Mutating a nanobody against 6-pyruvoyltetrahydropterin synthase

The target, 6-pyruvoyltetrahydropterin synthase from Guillardia theta: MVAVNSPWLTLLVLPAMMRGFTEATAPALVSRTSAAVPSAHFSSSPMKNFATSMHLRGGGERYSLGLRDSIMIAHSFTGKEFGPAQNMHGATYTVDVEFHVESLAPRLNWVLDIGEGMTMLKKVLGEYNFKNLNELFPGENTTTEFMCKKIFEGLCVELKGKFKGSITVKLWESHSAWASYTNDIGADGC

The starting binder, a 119-residue nanobody: QVQLAETGGGLVQPGGARTLSCAASESGSYVIAMGWYRQAPGKPRELVAEIFSGGRTNYGDSLKGRFTISRDNAANTVNLQMNNLAPEDTALYYCNAIMQTEEGDYEYWGQGTQVTVSS

Here is the predicted structure of the unmutated complex.
């Protein structure tokens, strides 16, 4: 178990297709890693504008603050390509949110107040924690990548007029696999 | 341009009380922190009290619970209630604010208001 570095534990540890809401000792929930997604960086083709944009939004960040919490959800996916995940199942995600700025607040030298940040994060995550995502997002496959963006959108609403910078939301499917969404927010929100 | 307008200074008897008020002139900016510093002749400037956007407060060590800071978020105004004033409280009191503006985060200082406790 400990020596297993394979992200393919999904098939082995989800026998209990939980009803989704009861306490499970479902560690390492197995979910298929998106590693199936190998992404590519492609090739990237087109480029000139990318470089400028990334320099401004992602590549030039100097300071970051990370906050961590978790959520426990239930959902199911539609489509045979999802295999056993087509049945209702639970997942526990570790959620990391990183706030990126180019300068610290004068004198205080912070990215933002950690206590205020945690309060906002708990509020946003409270919309999903212990919920059935099929009910919150009818007709959607609520993949980890999809949920990263939904959490970002909730943070954007809470941070309207309070933070200027970029945010990365990261959801961990397991200790070895995560998904993320990164975008900027401004004084007007998103 | 944000300007901090301080009021409430003046002469007061030992044991007396006084309220200082500071209002930021620009609405719509987000106040990260707001508060008061003081400087007595021949001494370095020191923190008196500050209040953060989430409501947490911080007080200078030497005040012994005699001072209370509060904030009216709707008016971007901070108030300092000073009780049981003593001659050692005589100082120039400065309003300070750290605010998020369209151009970035900046620190602002008022011109200062004198509090003199007669001895």
């Amino acid at each position: 178990m400990v020596a297993v570095n394979s992200p393919w534990l999904t098939l082995l540890v989800l026998p209990a297709m939980m009803r989704g809401f009861t306490e499970a000792t479902a560690p390492a929930l197995v979910s298929r890693t998106s590693a199936a997604v190998p992404s590519a960086h492609f090739s990237s083709s087109p480029m000139k504008n990318f470089a400028t944009s990334m320099h401004l939004r992602g590549g030039g960040e100097r300071y970051s603050l990370g906050l961590r919490d978790s959520i426990m959800i239930a959902h199911s996916f539609t489509g045979k390509e999802f295999g056993p995940a087509q049945n209702m199942h639970g997942a526990t995600y570790t959620v990391d949110v990183e706030f990126h700025v180019e300068s610290l607040a004068p004198r205080l030298n912070w990215v933002l107040d950690i206590g205020e940040g945690m309060t906002m994060l708990k509020k946003v995550l409270g919309e999903y924690n212990f919920k059935n995502l099929n009910e919150l997002f009818p007709g959607e496959n609520t993949t980890t990548e999809f949920m990263c963006k939904k959490i970002f959108e909730g943070l954007c609403v809470e941070l309207k007029g309070k933070f200027k910078g970029s945010i990365t939301v990261k959801l961990w499917e397991s200790h070895s696999a995560w998904a993320s969404y990164t975008n900027d927010i401004g004084a007007d929100g998103c | 341009q944000v300007q901090l307008a301080e009021t409430g200074g003046g002469l007061v008897q030992p044991g007396g009380a006084r309220t200082l008020s500071c209002a930021a002139s620009e609405s719509g900016s987000y106040v990260i922190a707001m508060g008061w510093y003081r400087q007595a002749p021949g001494k370095p400037r020191e923190l008196v009290a500050e209040i953060f956007s989430g409501g947490r407060t911080n007080y200078g060590d030497s005040l012994k619970g005699r001072f209370t800071i509060s904030r009216d978020n709707a008016a971007n105004t901070v108030n300092l209630q000073m009780n049981n004033l003593a001659p050692e409280d005589t100082a120039l009191y400065y309003c300070n604010a750290i605010m998020q503006t369209e151009e970035g985060d900046y620190e602002y200082w008022g011109q200062g208001t004198q509090v003199t406790v007669s001895s």

The site is mostly loops, including the target's Ala105 to Asp113 and Gly161 to Lys164, plus Glu116 on a helix. The nanobody meets it with its three binding loops, CDR1, CDR2 and CDR3. Numbering runs sequentially along each chain and follows no antibody scheme.

All structures and outcomes here are computed, and none is measured in an experiment. Each round mutates the template, meaning the best design so far, and is compared with it. Mutations are always in the binder.

Round 1: what happens with Tyr30Ile in CDR1 and Phe52Asn in CDR2?

Result: predicted binding is much weaker. In the template, Tyr30 hydrogen-bonds to the target's Glu116 and rests against Lys162, while Phe52 lies against the target's Leu108 and Trp110. The variant cannot be placed reliably. Losing both aromatic rings may remove too much contact surface, but their effects cannot be separated.

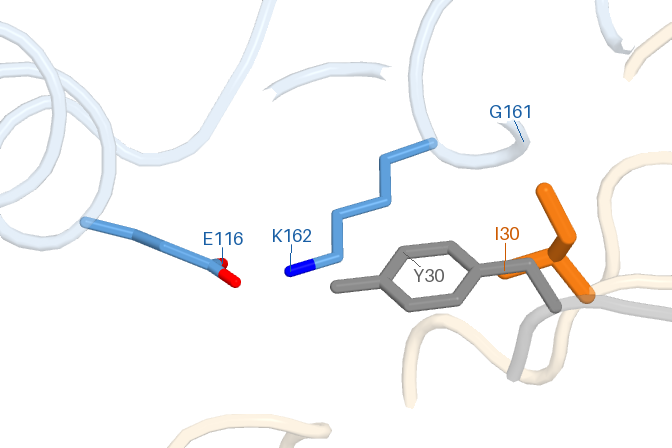
Tyr30Ile overlaid on the template's pose near target Glu116, Gly161 and Lys162, with the old side chain gray, the new one orange and target residues blue. Only one of the repeated predictions is pictured each time, with dashes for its possible hydrogen bonds; a bond that most other predictions lack is treated as absent in the text.

Round 2: how does Asp105Val in CDR3 fare?

Result: the variant is predicted to bind more tightly and becomes the template. Asp105 only grazes the target's Ala105 and Pro106, whereas valine settles against both. A nonpolar side chain probably suits them better than a charge that prefers water. The binder also shifts, and Gly54's backbone gains a hydrogen bond to the target's Glu116 as Tyr30 loses its own.

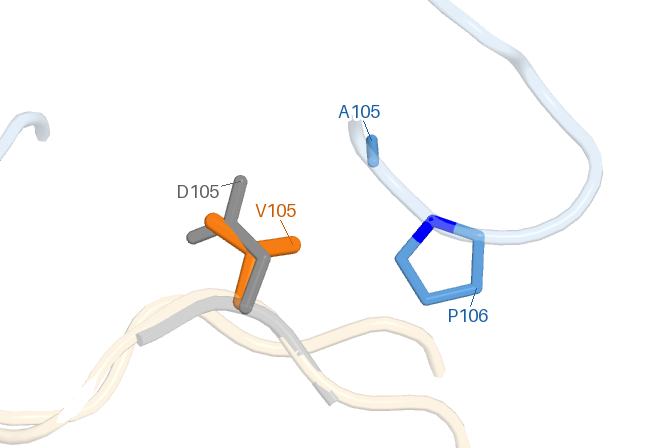
Asp105Val beside target Ala105 and Pro106, with the old binder overlaid on the new pose.

Round 3: what about Ile32Asn in CDR1 with Gln100Leu in CDR3?

Result: predicted binding weakens. Asn32 keeps isoleucine's contact with the target's Trp110 and adds a hydrogen bond to it. Leu100 retains glutamine's packing against the target's Lys162 and Phe163 and reaches Ala187, but cannot keep its hydrogen bond to the Lys164 backbone. The pose moves, handing the bond with target Glu116 from Gly54 back to Tyr30. Either mutation could be responsible.

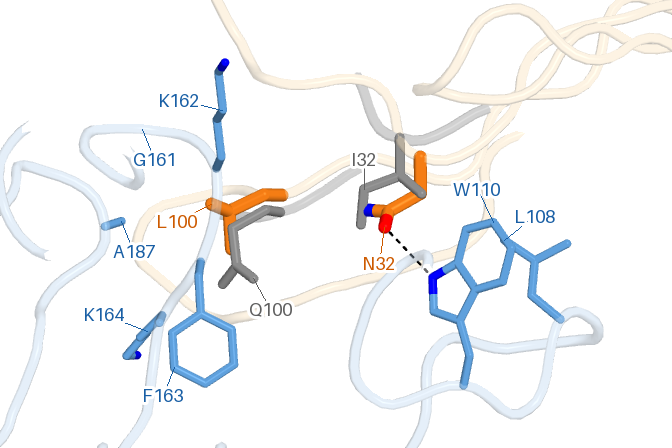
Gln100Leu and Ile32Asn with target Trp110, Lys162, Phe163, Lys164 and Ala187.

Round 4: what does Ile32Leu do alone?

Result: this design is predicted to bind more weakly. Ile32 sits against the target's Trp110, but leucine leaves that ring and merely brushes Lys162. The pose shifts, and Tyr30 again replaces Gly54 at the target's Glu116. These side chains are equal in size and similarly greasy, so where isoleucine branches probably matters.

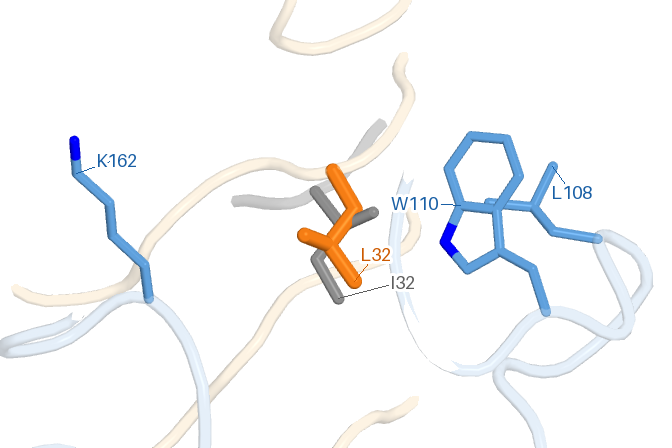
Ile32Leu near target Leu108, Trp110 and Lys162.

Round 5: how does Tyr108Trp in CDR3 compare?

Result: predicted binding is essentially unchanged, and the template stays. Tyr108 touches the target's Pro46, outside the main site, while tryptophan finds no lasting partner. That contact appears to contribute little.

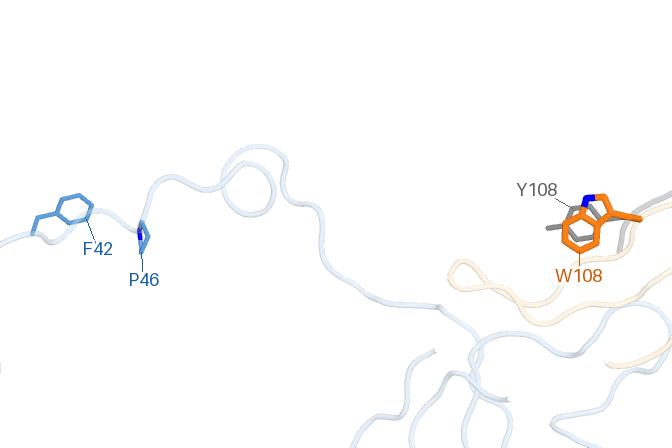
Tyr108Trp near target Phe42 and Pro46.

Round 6: what comes of Met99Leu and Gln100Tyr, neighbors in CDR3?

Result: the pair gives weaker predicted binding. Neither methionine nor leucine at 99 engages the target consistently. Tyr100 still lies against the target's Lys162 and Phe163, but glutamine's hydrogen bond to the Lys164 backbone disappears and the binder moves. That points toward position 100, without isolating it.

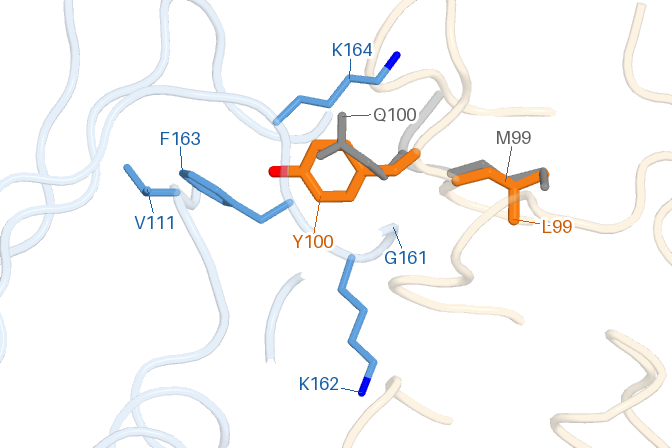
Gln100Tyr and Met99Leu near target Lys162, Phe163 and Lys164.

Round 7: what is the effect of Tyr30Glu with Asn96Tyr in CDR3?

Result: the variant is predicted to bind far more weakly. Glu30 touches the target's Gly161 in place of Lys162. Tyr96 loses asparagine's hydrogen bond to the target's Arg107 and hardly reaches it. In the shifted pose, that arginine also loses its salt bridge with binder Glu50 and its packing with Ile98, though binder Glu107 gains packing against it. Disruption around the arginine plausibly adds to any cost at position 30.

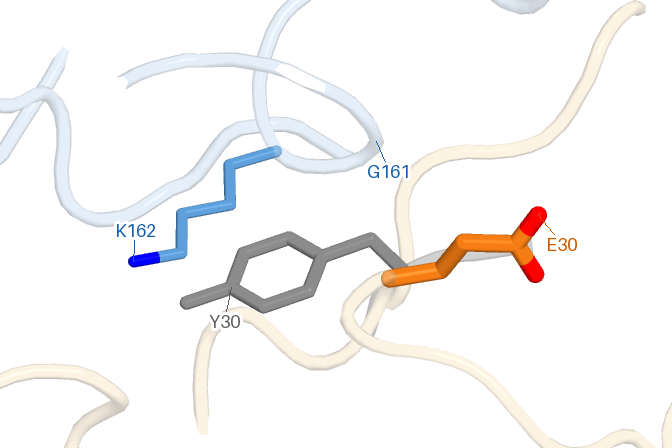
Tyr30Glu near target Gly161 and Lys162.

Round 8: and Tyr30Asp with Arg56His in CDR2?

Result: predicted binding drops sharply. Where tyrosine rests on the target's Lys162, the short aspartate only skims Gly161 and Lys162, forming no salt bridge. Histidine, shorter than arginine and mostly uncharged, gives up Arg56's salt bridge to the target's Asp113 and makes no stable contact. Both losses may count.

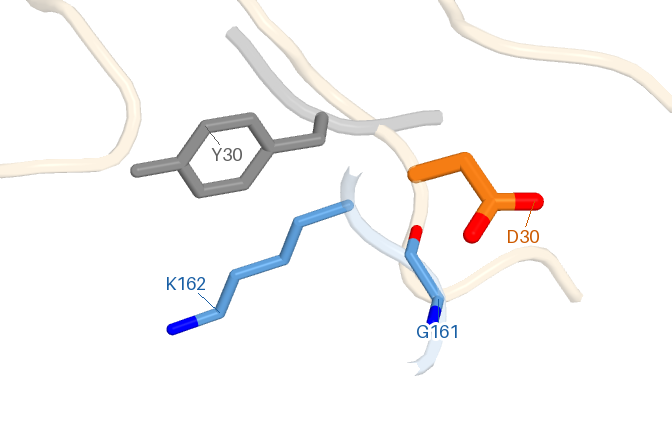
Tyr30Asp near target Gly161 and Lys162.

Round 9: what does Thr101Asn in CDR3 do?

Result: predicted binding stays about level, so the template is kept. Neither residue holds a contact with the target, which probably explains why this exchange of small polar side chains matters little.

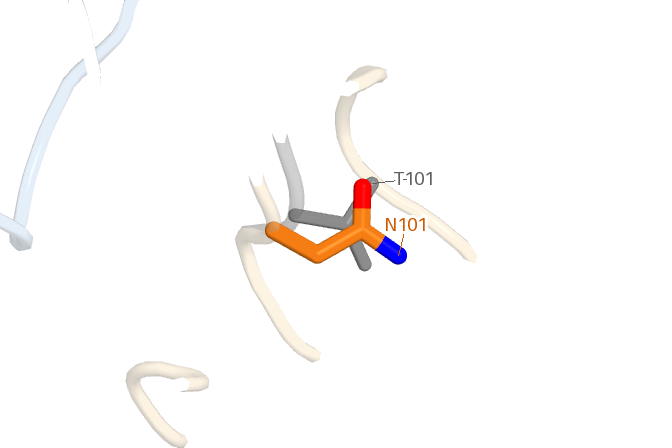
Thr101Asn, with no target residue close enough to be drawn.

Round 10: how do Phe52Leu and Ile98Pro in CDR3 fare together?

Result: much weaker binding is predicted. In the template, Phe52 covers the target's Leu108 and Trp110, and Ile98 lies along Pro106, Arg107 and Leu108. No dependable pose emerges for the variant. Leucine lacks a flat ring and proline constrains the backbone, so either could spoil the fit against this loop.

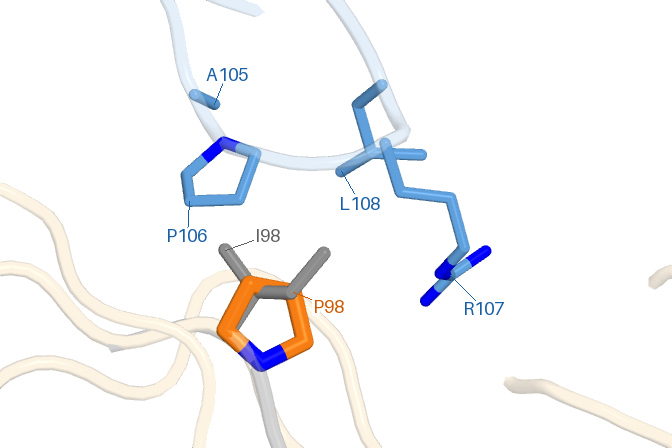
Ile98Pro near target Pro106, Arg107 and Leu108.

Round 11: what happens with Ala33Val in CDR1 and Glu107Ile in CDR3?

Result: predicted binding is stronger, and both mutations enter the template. Ala33 grazes the target's Leu108, and valine grazes both Leu108 and Arg107. Binder Ile107 keeps glutamate's contact with the target's Pro106 but surrenders its salt bridge to Arg107. The pose shifts, and Asn96 loses its hydrogen bond to that arginine too. A more nonpolar surface may compensate, but the contacts do not clearly explain the gain, and neither mutation can take sole credit.

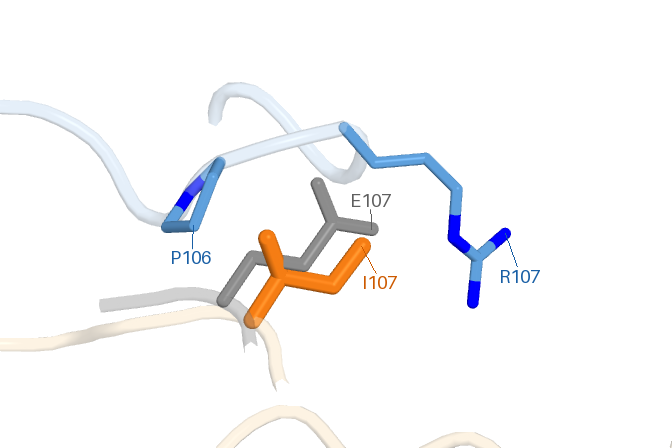
The binder's Glu107Ile beside target Pro106 and Arg107.

Round 12: what about Gly54Met in CDR2 with Ile98Val?

Result: this design is predicted to bind much more weakly. Met54 presses against the target's Leu112, Glu116 and Lys162, but glycine's backbone hydrogen bond to Glu116 is gone. The smaller Val98 keeps the target's Pro106 and loses Arg107 and Leu108. As the binder moves, Ser53 releases the target's Glu116 and Gln100 leaves Lys162 and Phe163. New packing by Tyr30 and Ile32 apparently cannot make up for these losses.

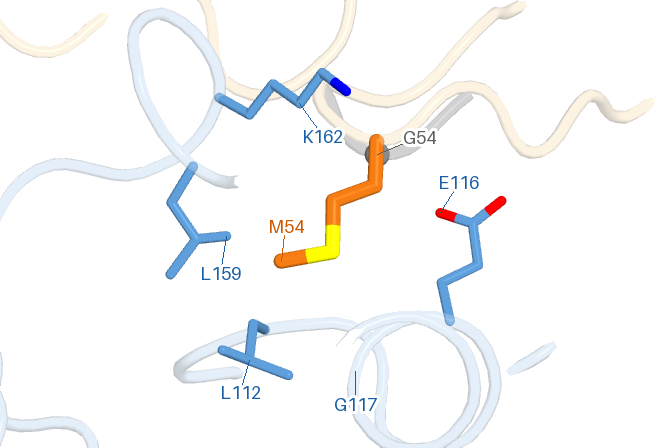
Gly54Met near target Leu112, Glu116 and Lys162, with the old binder overlaid on the new pose.

Round 13: what does Gln100Tyr do by itself?

Result: predicted binding falls a long way. Tyrosine keeps glutamine's contacts with the target's Lys162 and Phe163, adds Lys164 and hydrogen-bonds to the Val111 backbone. However, the pose shifts and binder Glu102 leaves the target's Ala187. The new contacts do not explain the decline, though the bulky ring may force a poorer overall fit.

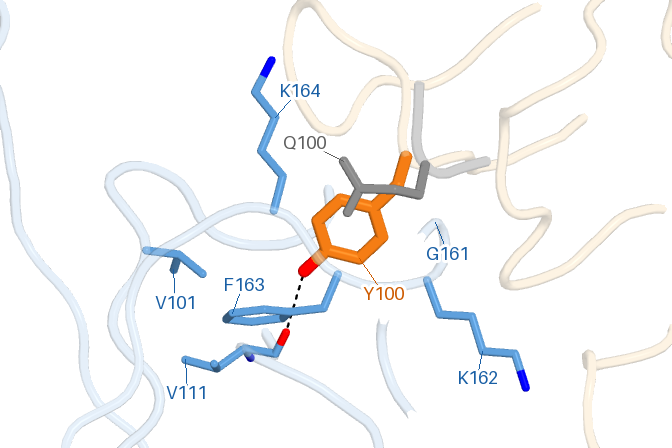
Gln100Tyr among target Val111, Lys162, Phe163 and Lys164.

Round 14: how do Val33Thr and Ser53Arg in CDR2 compare?

Result: the variant is predicted to bind more weakly. Thr33 still brushes the target's Arg107 but loses valine's light touch on Leu108. Arg53 lies against the target's Glu116 without a salt bridge or serine's hydrogen bond, although Tyr30 regains a bond there. Opposite charges need suitable geometry to pair, which may be lacking here. The threonine could also contribute.

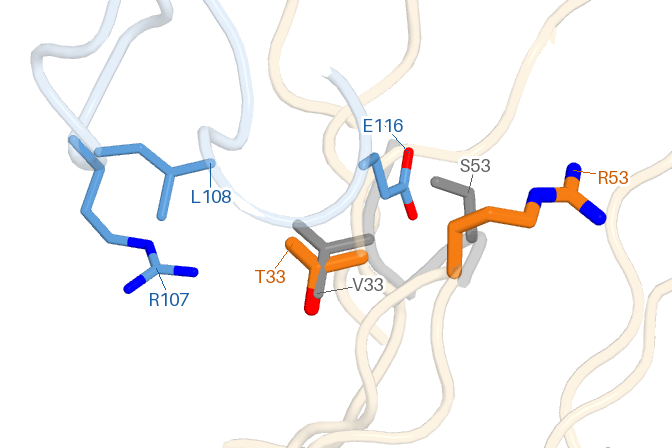
Ser53Arg and Val33Thr with target Arg107, Leu108 and Glu116.

Round 15: what comes of Val105Asn?

Result: predicted binding is far weaker. Like valine, asparagine touches the target's Ala105 and Pro106, and it adds Leu104 and a hydrogen bond to the Ser103 backbone. The binder shifts, with Gln100 trading the target's Lys162 for Lys164 and Glu102 losing Ala187. Valine now outperforms both aspartate and asparagine, suggesting that nonpolar character matters more here than extra contacts.

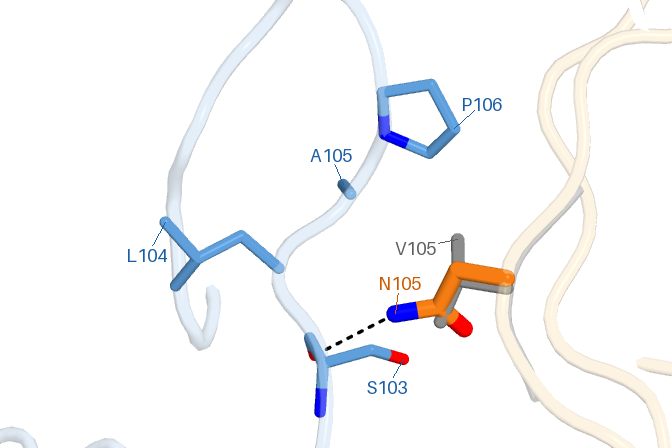
Val105Asn near target Ser103, Leu104, Ala105 and Pro106, with the old binder overlaid on the new pose.

Round 16: what is the effect of Ile98Glu with Gln100Tyr?

Result: a large loss of binding is predicted. The template's Ile98 lies along the target's Pro106 to Leu108, and Gln100 meets Lys162 and Phe163, but the variant has no trustworthy placement. Burying a charge at 98 could be costly, even near an arginine. Still, Gln100Tyr alone does similar damage, so glutamate's share is unknown.

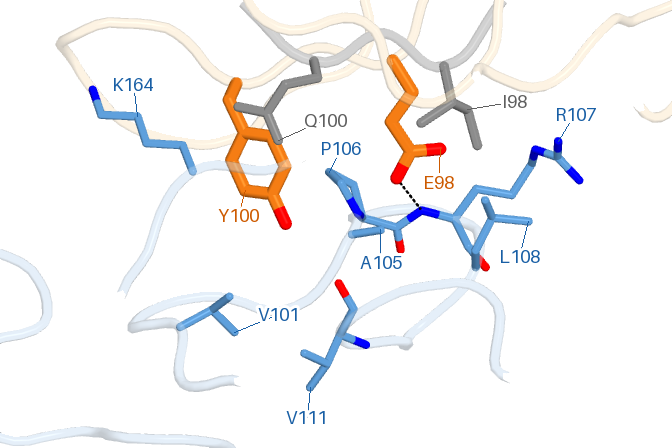
Ile98Glu and Gln100Tyr near target Pro106, Arg107, Leu108 and Lys164.

Round 17: and Phe52Trp with Gln100Tyr?

Result: the pair is predicted to bind far more weakly. Trp52 preserves phenylalanine's contacts with the target's Leu108 and Trp110, and Tyr100 preserves glutamine's with Lys162 and Phe163. Yet the pose moves, breaking Gly54's hydrogen bond to target Glu116 and Arg56's salt bridge to target Asp113. The larger ring may displace CDR2, but with Gln100Tyr present, tryptophan cannot be judged separately.

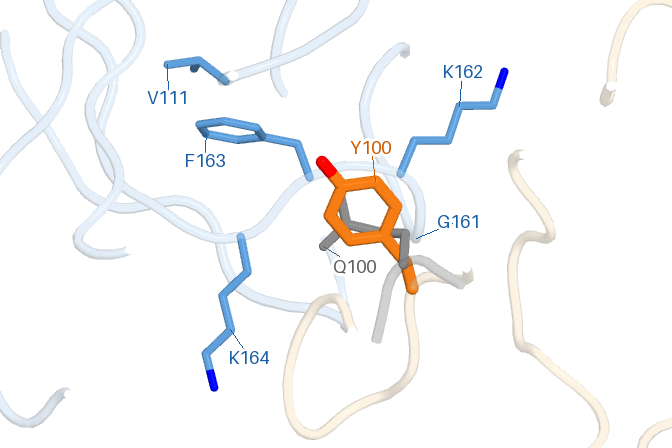
Gln100Tyr near target Lys162, Phe163 and Lys164, with the old binder overlaid on the new pose.

Round 18: what does Tyr30Val do alone?

Result: predicted binding is weaker. Tyrosine rests on the target's Lys162, while valine, in a shifted pose, touches Gly161, Lys162, Phe163 and Ala187. Gln100 moves from the target's Lys162 and Phe163 to Lys164, and Glu102 loses its backbone hydrogen bond to Lys164. Tyrosine's large ring may help hold an arrangement that smaller side chains cannot.

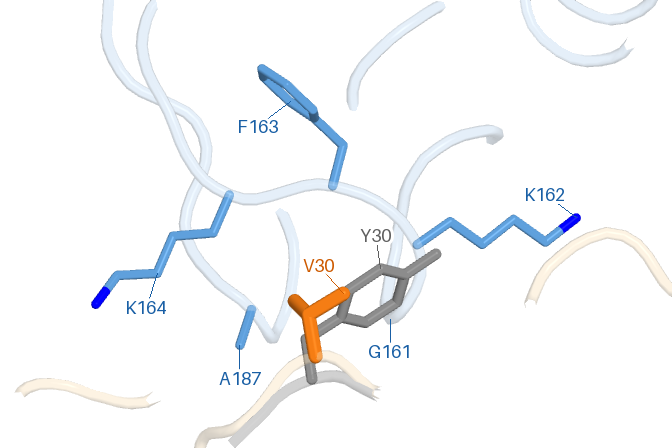
Tyr30Val among target Gly161, Lys162, Phe163 and Ala187, with the old binder overlaid on the new pose.

The best design is the template from round 11, carrying Ala33Val, Asp105Val and Glu107Ile. It is predicted to bind much more tightly than the starting nanobody, with moderate confidence in the modelled interface.

Its sequence: QVQLAETGGGLVQPGGARTLSCAASESGSYVIVMGWYRQAPGKPRELVAEIFSGGRTNYGDSLKGRFTISRDNAANTVNLQMNNLAPEDTALYYCNAIMQTEEGVYIYWGQGTQVTVSS

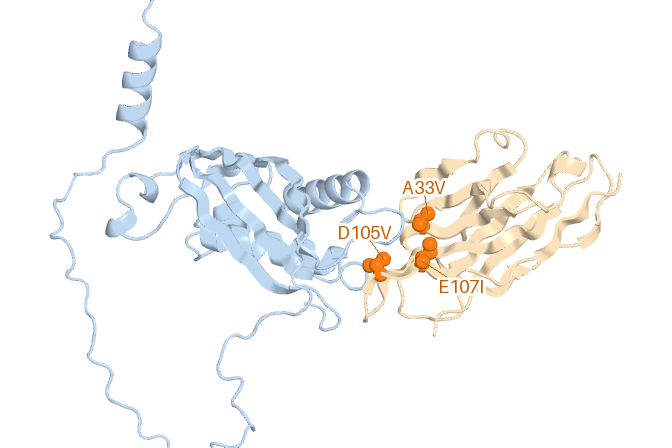
The final complex, with the target pale blue, the binder pale orange and side chains that differ from the start as orange spheres.

So what does this target want? The predictions favor nonpolar side chains along its Ala105 to Trp110 loop. Binder Val105 meets Ala105 and Pro106, and binder Ile32 meets Trp110, both choices supported by single mutations. Phe52 and Ile98 cover the middle of that loop, though they are only ever changed in pairs. Val33 and Ile107 are favored as a combination.

Around that patch, the favored design keeps salt bridges from binder Glu50 to target Arg107 and from binder Arg56 to target Asp113. The small Ser53 and Gly54 hydrogen-bond to the target's Glu116. At the target's Lys162 to Lys164, the predictions favor a tyrosine ring at binder position 30 and a slender, polar glutamine at 100, with Glu102 supplying a backbone hydrogen bond.

The changes to avoid, by these predictions, are aspartate or asparagine at binder position 105, tyrosine at 100, leucine at 32 and smaller residues at 30. Extra bulk at 53 or 54 is also suspect, while the swaps tried at 101 and 108 make little difference. An added contact is no guarantee of stronger predicted binding, especially when the rest of the binder moves to accommodate it.